# Antibody Fv design against a TACK group 4Fe-4S ferredoxin

The starting antibody Fv covers a patch of helices and loops on its target, a 4Fe-4S ferredoxin from the TACK group. Leucine, isoleucine, alanine and proline side chains face the heavy chain, while tryptophan and several charged residues face the light chain. All structures here are modeled, and every effect on binding is a prediction rather than a measurement.

Target sequence: MIASGKALLTQRIKVSRGEIHIIDERCKQCRLCIELCPKEVLQESEKVNEKGYHLPEVIEKPEEGKICVACGICEIACPEYAIWVKEKKKNHQNGEINGKSSSNR

Starting design: VH: QVQLQQSGAEVKKPGESLKISCKGSGYDKVYSFVGWVRQMPGKGLEWMGIIILEYNFKRYSPSFQGQVTISADKSISTAYMQWSSLKASDTAMYYCARRGHDLDDDEDSGSFNWHEIWGQGTMVTVSS VL: DIQMTQSPSTLSASVGDRVTITCRASQSDGGDLAWYQQKPGKAPKLLIYQGSNLASGVPSRFSGSESGTEFTLTISSLQPDDFATYYCQQSFVAALTFGQGTKLEIK

Numbering runs sequentially along each chain, without an antibody scheme. Binder residues are marked heavy-chain or light-chain. Each candidate is built from and compared with the current lead, which is initially the starting design.

1. The first candidate combines heavy-chain Ile50→Glu and Phe112→Tyr with light-chain Asp29→Glu. The isoleucine rests against target Ile76, the phenylalanine against target Arg17, Ala70 and Glu87, and the aspartate pairs with target Arg26. The set is predicted to impair binding. The pose shifts, the salt bridge disappears, and the tyrosine meets target Val69, Ala70 and Cys71. Heavy-chain Glu50 still touches target Ile76, and a charge beside that hydrocarbon is probably costly.

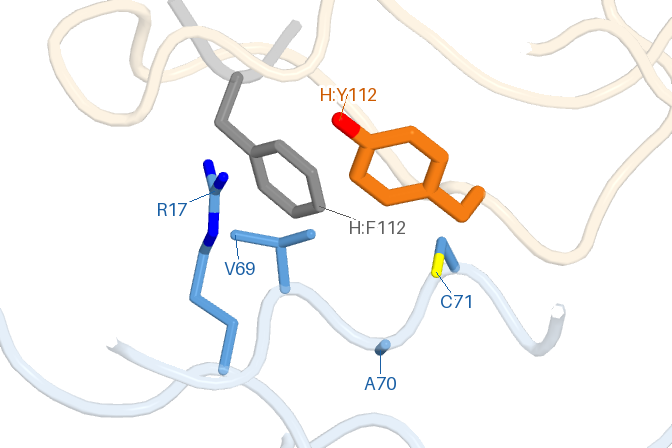
Heavy-chain Phe112→Tyr, with the old side chain (gray) overlaid on the new pose, the new one orange, and target Arg17, Val69, Ala70 and Cys71 blue. In every panel, a dashed line is a polar contact in that particular model; some don't hold up in repeat predictions, and the text doesn't count them.

2. Heavy-chain Tyr31→His, Ser109→Thr and Gly110→Ser come together. The tyrosine, in CDR-H1, covers target Pro38 and Ile73, while the serine and glycine only graze target Lys90 and Arg17, respectively. The result is a predicted loss. Histidine keeps the same partners, but the pose moves and neither new CDR-H3 residue holds a contact. A smaller, more polar ring may cover this nonpolar spot less well.

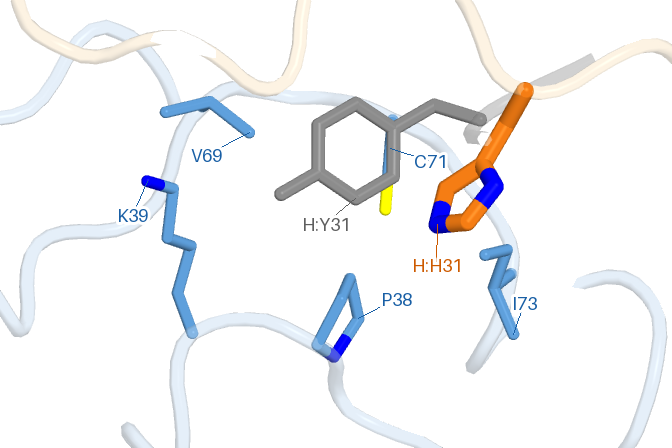
Heavy-chain Tyr31→His with target Pro38, Lys39, Val69, Cys71 and Ile73.

3. The substitutions are heavy-chain Ile50→Phe and Phe57→Met and light-chain Tyr49→Phe. In CDR-H2, the isoleucine touches target Ile76 and the original phenylalanine target Leu32, Leu36 and Ala77; the framework tyrosine hydrogen-bonds to target Glu87. This is a far poorer predicted binder. No reliable pose emerges, so contacts cannot explain the drop.

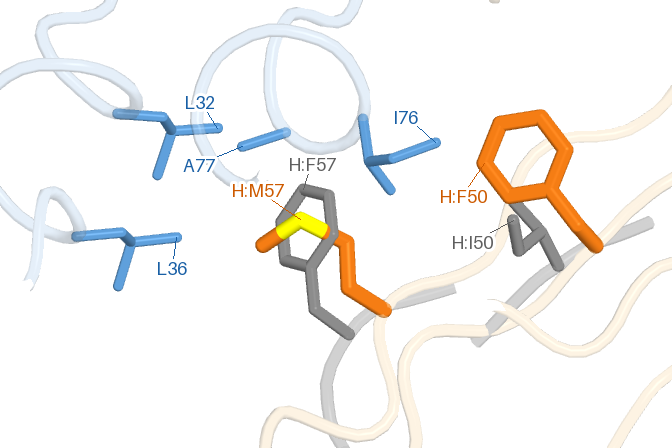
Heavy-chain Phe57→Met and Ile50→Phe with target Leu32, Leu36, Ile76 and Ala77.

4. Heavy-chain Tyr55→Thr, Phe112→Val and Trp114→Arg each remove an aromatic side chain. The tyrosine contacts target Leu36 and Ile73, the phenylalanine target Arg17, Ala70 and Glu87, and the tryptophan brushes target Glu87. Predicted binding is essentially unchanged, and the current lead stays. None of the replacements keeps a steady contact in the shifted pose. A new salt bridge from light-chain Glu66 to target Lys89 may offset the lost packing.

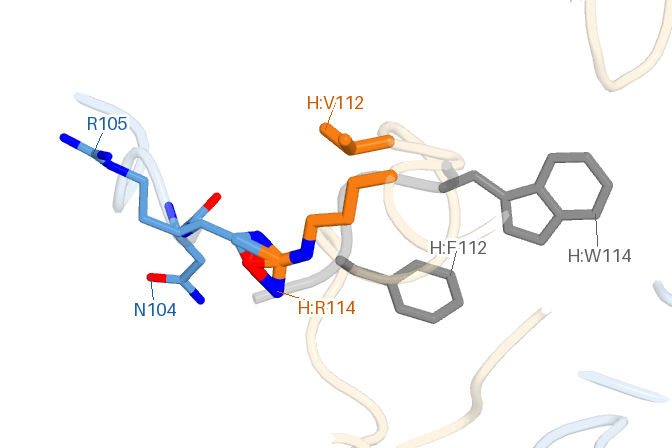
Heavy-chain Phe112→Val and Trp114→Arg, overlaid in the new pose, with target Asn104 and Arg105.

5. Heavy-chain Ile50→Arg and Phe112→Arg accompany light-chain Gly30→Leu. The isoleucine sits on target Ile76, the phenylalanine on target Arg17, Ala70 and Glu87, and the glycine skims target Trp84. The candidate is inferior by the score. Heavy-chain Arg112 forms hydrogen bonds with target Val85 and Glu87, but the binder shifts and loses its hold on target Leu32 and Arg26. Heavy-chain Arg50 puts a charged side chain against target Ile76, a likely mismatch.

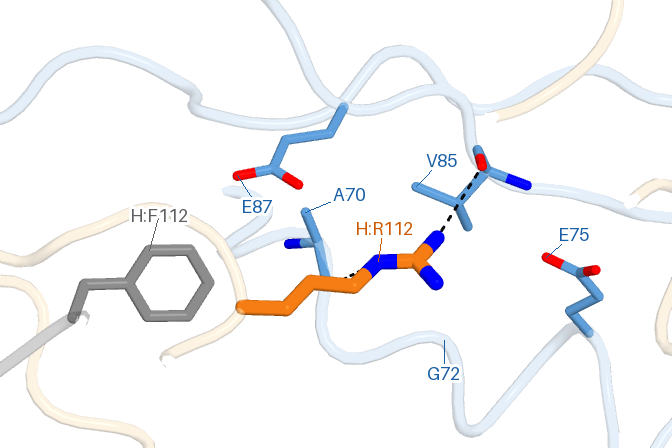
Heavy-chain Phe112→Arg, overlaid in the new pose, with target Ala70, Val85 and Glu87.

6. Heavy-chain Ile52→Val joins light-chain Ser28→Gly and Tyr49→Leu. The isoleucine lies against target Ile73 and Ile76, the serine has no regular partner, and the tyrosine hydrogen-bonds to target Glu87. Together they are predicted to diminish binding. Valine retains its neighbors, but leucine loses target Glu87, and contacts with target Leu32, Cys71 and Arg26 lapse as the pose shifts. The shorter side chains may support the interface less fully.

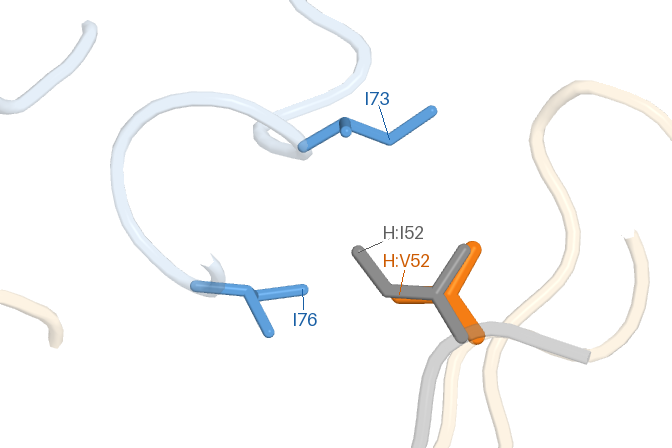
Heavy-chain Ile52→Val with target Ile73 and Ile76.

7. This candidate carries heavy-chain Gly110→Ser and Phe112→Asp and light-chain Gly30→Asp. The glycines lightly touch target Arg17 and Trp84, respectively, and the phenylalanine meets target Arg17, Ala70 and Glu87. A predicted loss follows. The binder adopts a different pose, with heavy-chain Asp112 at target Arg12 and light-chain Asp30 paired with target Lys86. The added acids may draw it toward basic residues at the expense of its earlier fit.

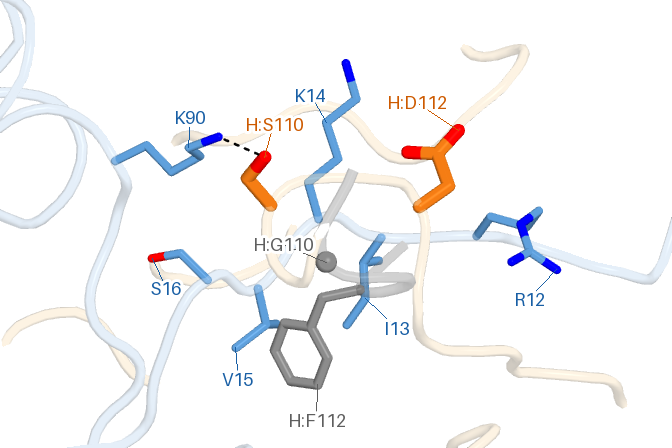
Heavy-chain Phe112→Asp and Gly110→Ser, overlaid in the new pose, with target Arg12, Lys14 and Lys90.

8. Heavy-chain Tyr31→Arg and Asp108→Glu come with light-chain Gly30→Ser. The tyrosine covers target Pro38 and Ile73, the aspartate forms a salt bridge with target Arg12, and the glycine grazes target Trp84. The candidate is a poorer predicted binder. In a shifted pose, arginine keeps the tyrosine's partners, while glutamate and serine make no lasting contact. A flexible, charged side chain probably suits that nonpolar surface less than an aromatic ring does.

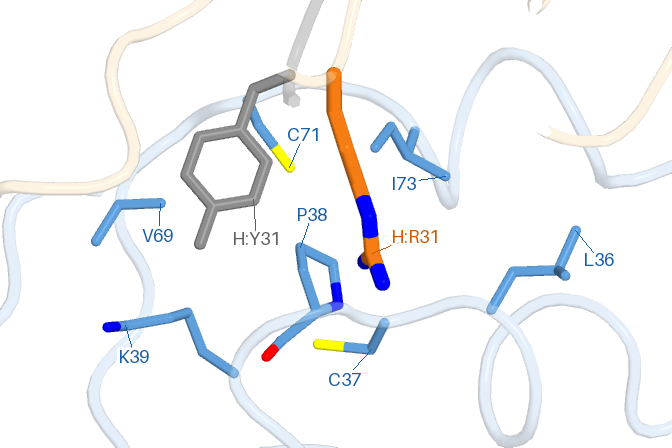
Heavy-chain Tyr31→Arg with target Leu36, Pro38, Lys39 and Ile73.

9. Heavy-chain Gly110→Lys and light-chain Ser28→Thr and Asn53→Thr alter the rim of the interface. The glycine just reaches target Arg17 and the asparagine target Lys89, while the serine has no steady partner. The substitutions are predicted to impair binding. The lysine's backbone hydrogen-bonds to target Lys90, but the light chain gives up contacts with target Arg26, Ile76 and Glu87. Replacing glycine may reshape CDR-H3 and displace the binder.

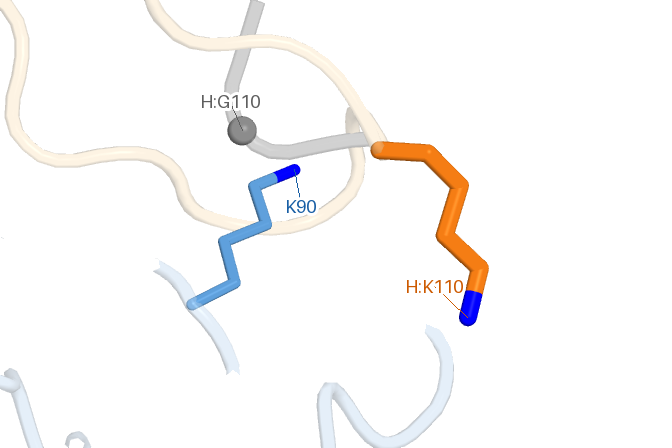
Heavy-chain Gly110→Lys, overlaid in the new pose, with target Lys90.

10. Heavy-chain Ile50→Met is combined with light-chain Gly31→Tyr and Phe92→Tyr. The isoleucine touches target Ile76, the glycine brushes target Trp84, and the phenylalanine, in CDR-L3, lies on target Glu75 and Ile76. By the score, this candidate is inferior. Methionine keeps target Ile76 and both tyrosines settle against target Trp84, while contacts with target Leu32, Arg26 and Glu87 are lost. Accommodating the extra bulk may cost more than it returns.

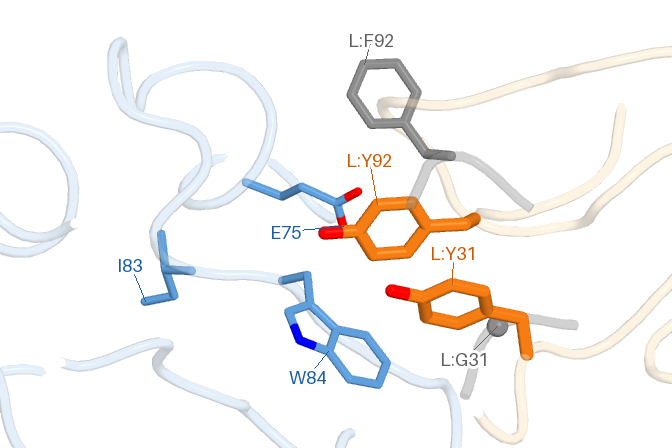
Light-chain Phe92→Tyr and Gly31→Tyr, overlaid in the new pose, with target Glu75, Ile83 and Trp84.

11. The substitutions are heavy-chain Ile52→Val and Arg59→Tyr and light-chain Asp32→Ser. The isoleucine contacts target Ile73 and Ile76, the arginine skims target Ile76 through Pro79, and the aspartate rests on target Trp84. The predicted loss is large. The complex cannot be modeled with confidence, which leaves the cause unresolved.

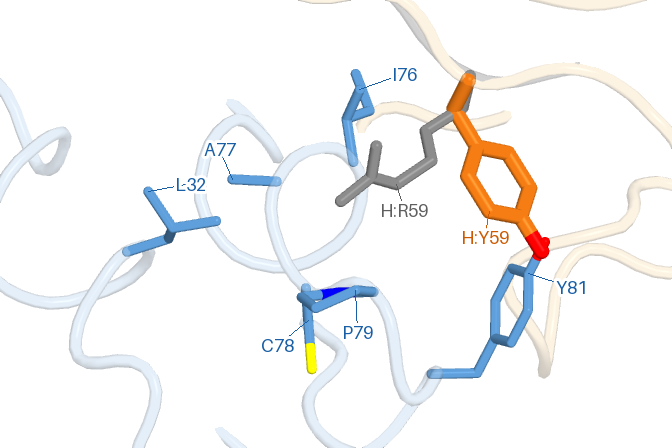
Heavy-chain Arg59→Tyr, overlaid on the earlier pose, with target Ile76, Ala77, Cys78, Pro79 and Tyr81.

12. Heavy-chain Glu107→Asp and Phe112→Tyr accompany light-chain Gln50→Met. The glutamate has no stable contact, the phenylalanine meets target Arg17, Ala70 and Glu87, and the glutamine touches target Lys86 and hydrogen-bonds to the backbone of target Glu87. The combination is predicted to diminish binding. Aspartate grazes target Arg12, and tyrosine bonds to the backbone of target Lys88. Methionine stays against target Glu87 but lacks glutamine's amide, and the missing hydrogen bond may contribute.

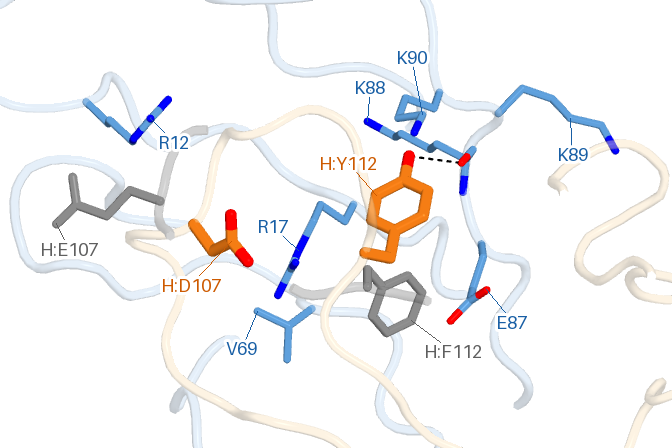
Heavy-chain Phe112→Tyr and Glu107→Asp with target Arg12, Arg17, Glu87, Lys88 and Lys90.

13. Heavy-chain Phe57→Leu, Asp105→Asn and Asp108→Ile come together. The phenylalanine lies on target Leu32, Leu36 and Ala77; the first aspartate has no steady partner, and the second pairs with target Arg12. The set is predicted to improve binding, and the candidate becomes the current lead. In a shifted pose, leucine contacts target Ile76 and Ala77, isoleucine meets target Cys71, and asparagine stays free. Heavy-chain Arg99 gains a salt bridge with target Glu87, and heavy-chain Phe112 moves onto target Gly72 and Glu75. New nonpolar packing and the new charge pair plausibly help, though no single substitution can be credited.

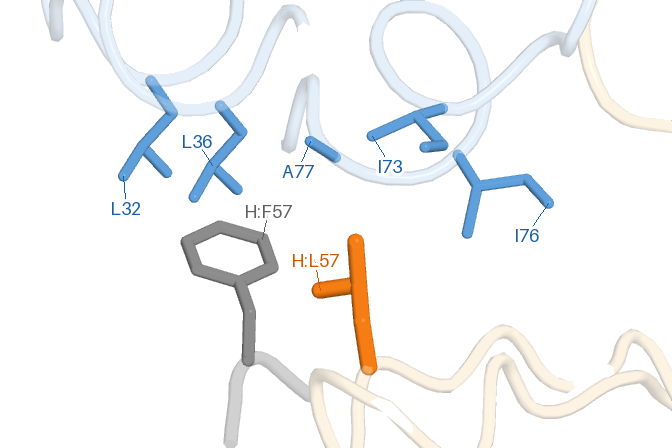
Heavy-chain Phe57→Leu with target Leu32, Leu36, Ile73, Ile76 and Ala77.

14. Heavy-chain Tyr55→Leu and the reversion Leu57→Phe join light-chain Gly30→Asn. In the current lead, the tyrosine touches target Leu36 and Ile73, the leucine target Ile76 and Ala77, and the glycine's backbone hydrogen-bonds to target Lys86. The outcome is a predicted loss. Heavy-chain Leu55 only grazes target Ile73, and heavy-chain Phe57 trades target Ile76 for Leu36. The light chain loses its bonds to target Lys86 and Lys89, perhaps because asparagine fits CDR-L1 less easily than glycine.

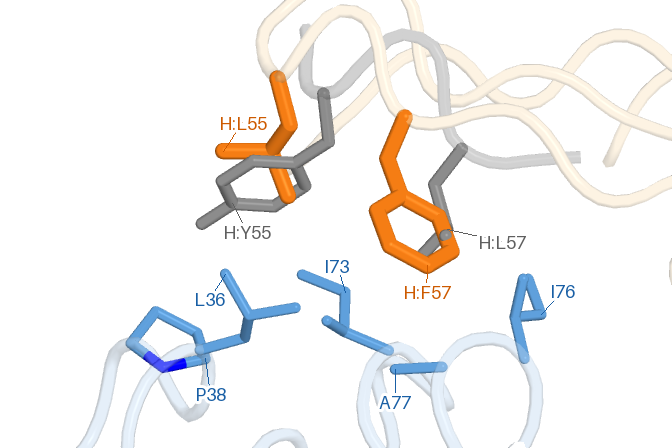
Heavy-chain Leu57→Phe and Tyr55→Leu with target Leu36, Ile73, Ile76 and Ala77.

15. Heavy-chain Ile52→Leu and Lys58→Thr come with light-chain Asp29→Glu. The isoleucine rests on target Ile73 and Ile76, while neither the lysine nor the aspartate holds a contact in the current lead. The substitutions are predicted to boost binding and are all kept. Leucine retains only target Ile73, threonine stays free, and glutamate brushes target Trp84. Some packing is also lost elsewhere, so the contacts do not explain the gain.

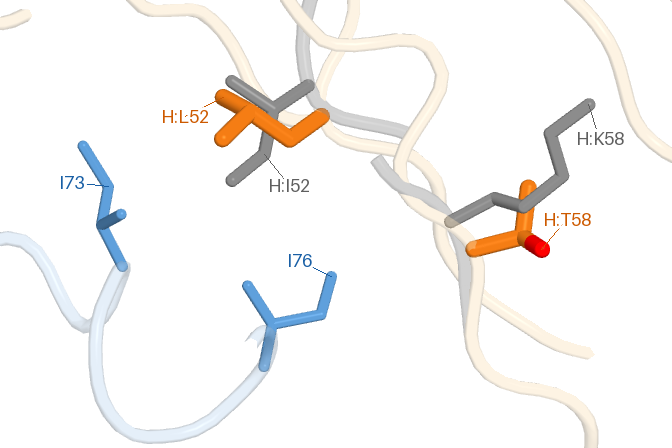
Heavy-chain Ile52→Leu and Lys58→Thr with target Ile73 and Ile76.

Candidate 15 is the best overall and a far better predicted binder than the starting design, with a confidently modeled interface. It carries heavy-chain Ile52→Leu, Phe57→Leu, Lys58→Thr, Asp105→Asn and Asp108→Ile, plus light-chain Asp29→Glu.

Final design: VH: QVQLQQSGAEVKKPGESLKISCKGSGYDKVYSFVGWVRQMPGKGLEWMGIILLEYNLTRYSPSFQGQVTISADKSISTAYMQWSSLKASDTAMYYCARRGHDLDNDEISGSFNWHEIWGQGTMVTVSS VL: DIQMTQSPSTLSASVGDRVTITCRASQSEGGDLAWYQQKPGKAPKLLIYQGSNLASGVPSRFSGSESGTEFTLTISSLQPDDFATYYCQQSFVAALTFGQGTKLEIK

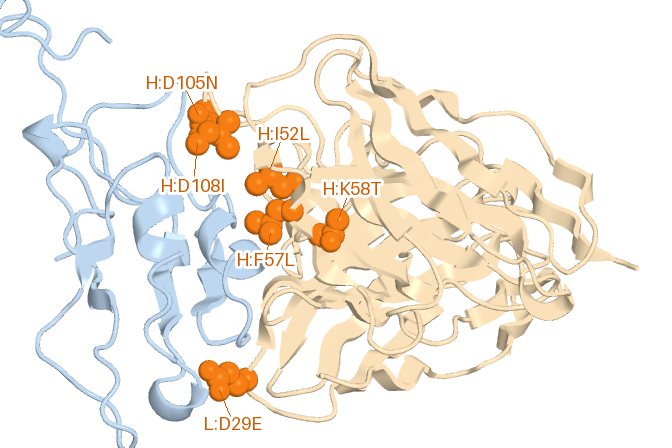
The whole final complex, with the target pale blue, the binder pale orange, and side chains that differ from the start as orange spheres.

The predictions favor nonpolar cover for target Leu36, Pro38, Cys71, Ile73, Ile76 and Ala77. Aromatic heavy-chain Tyr31, Phe33 and Tyr55 supply it alongside aliphatic heavy-chain Leu52, Leu57 and Ile108. Heavy-chain Phe112 lies on target Gly72 and Glu75, and hydrophobic light-chain Phe92 and Val93 cover target Trp84.

Around this core, the models favor complementary polar groups. Heavy-chain Arg99 pairs with target Glu87, heavy-chain Asp102 with target Arg17, and light-chain Asp32 with target Lys86. Heavy-chain Arg59 and light-chain Gln50 hydrogen-bond to the target's backbone.

Because substitutions always come in groups, the cautions are tentative. The predictions disfavor candidates that replace heavy-chain Tyr31, Ile50 or Gly110, replace light-chain Gly30 or Tyr49, or shorten heavy-chain position 52 to valine. They also argue against placing charged side chains on target Pro38 and Ile73, or against target Ile76 from heavy-chain position 50.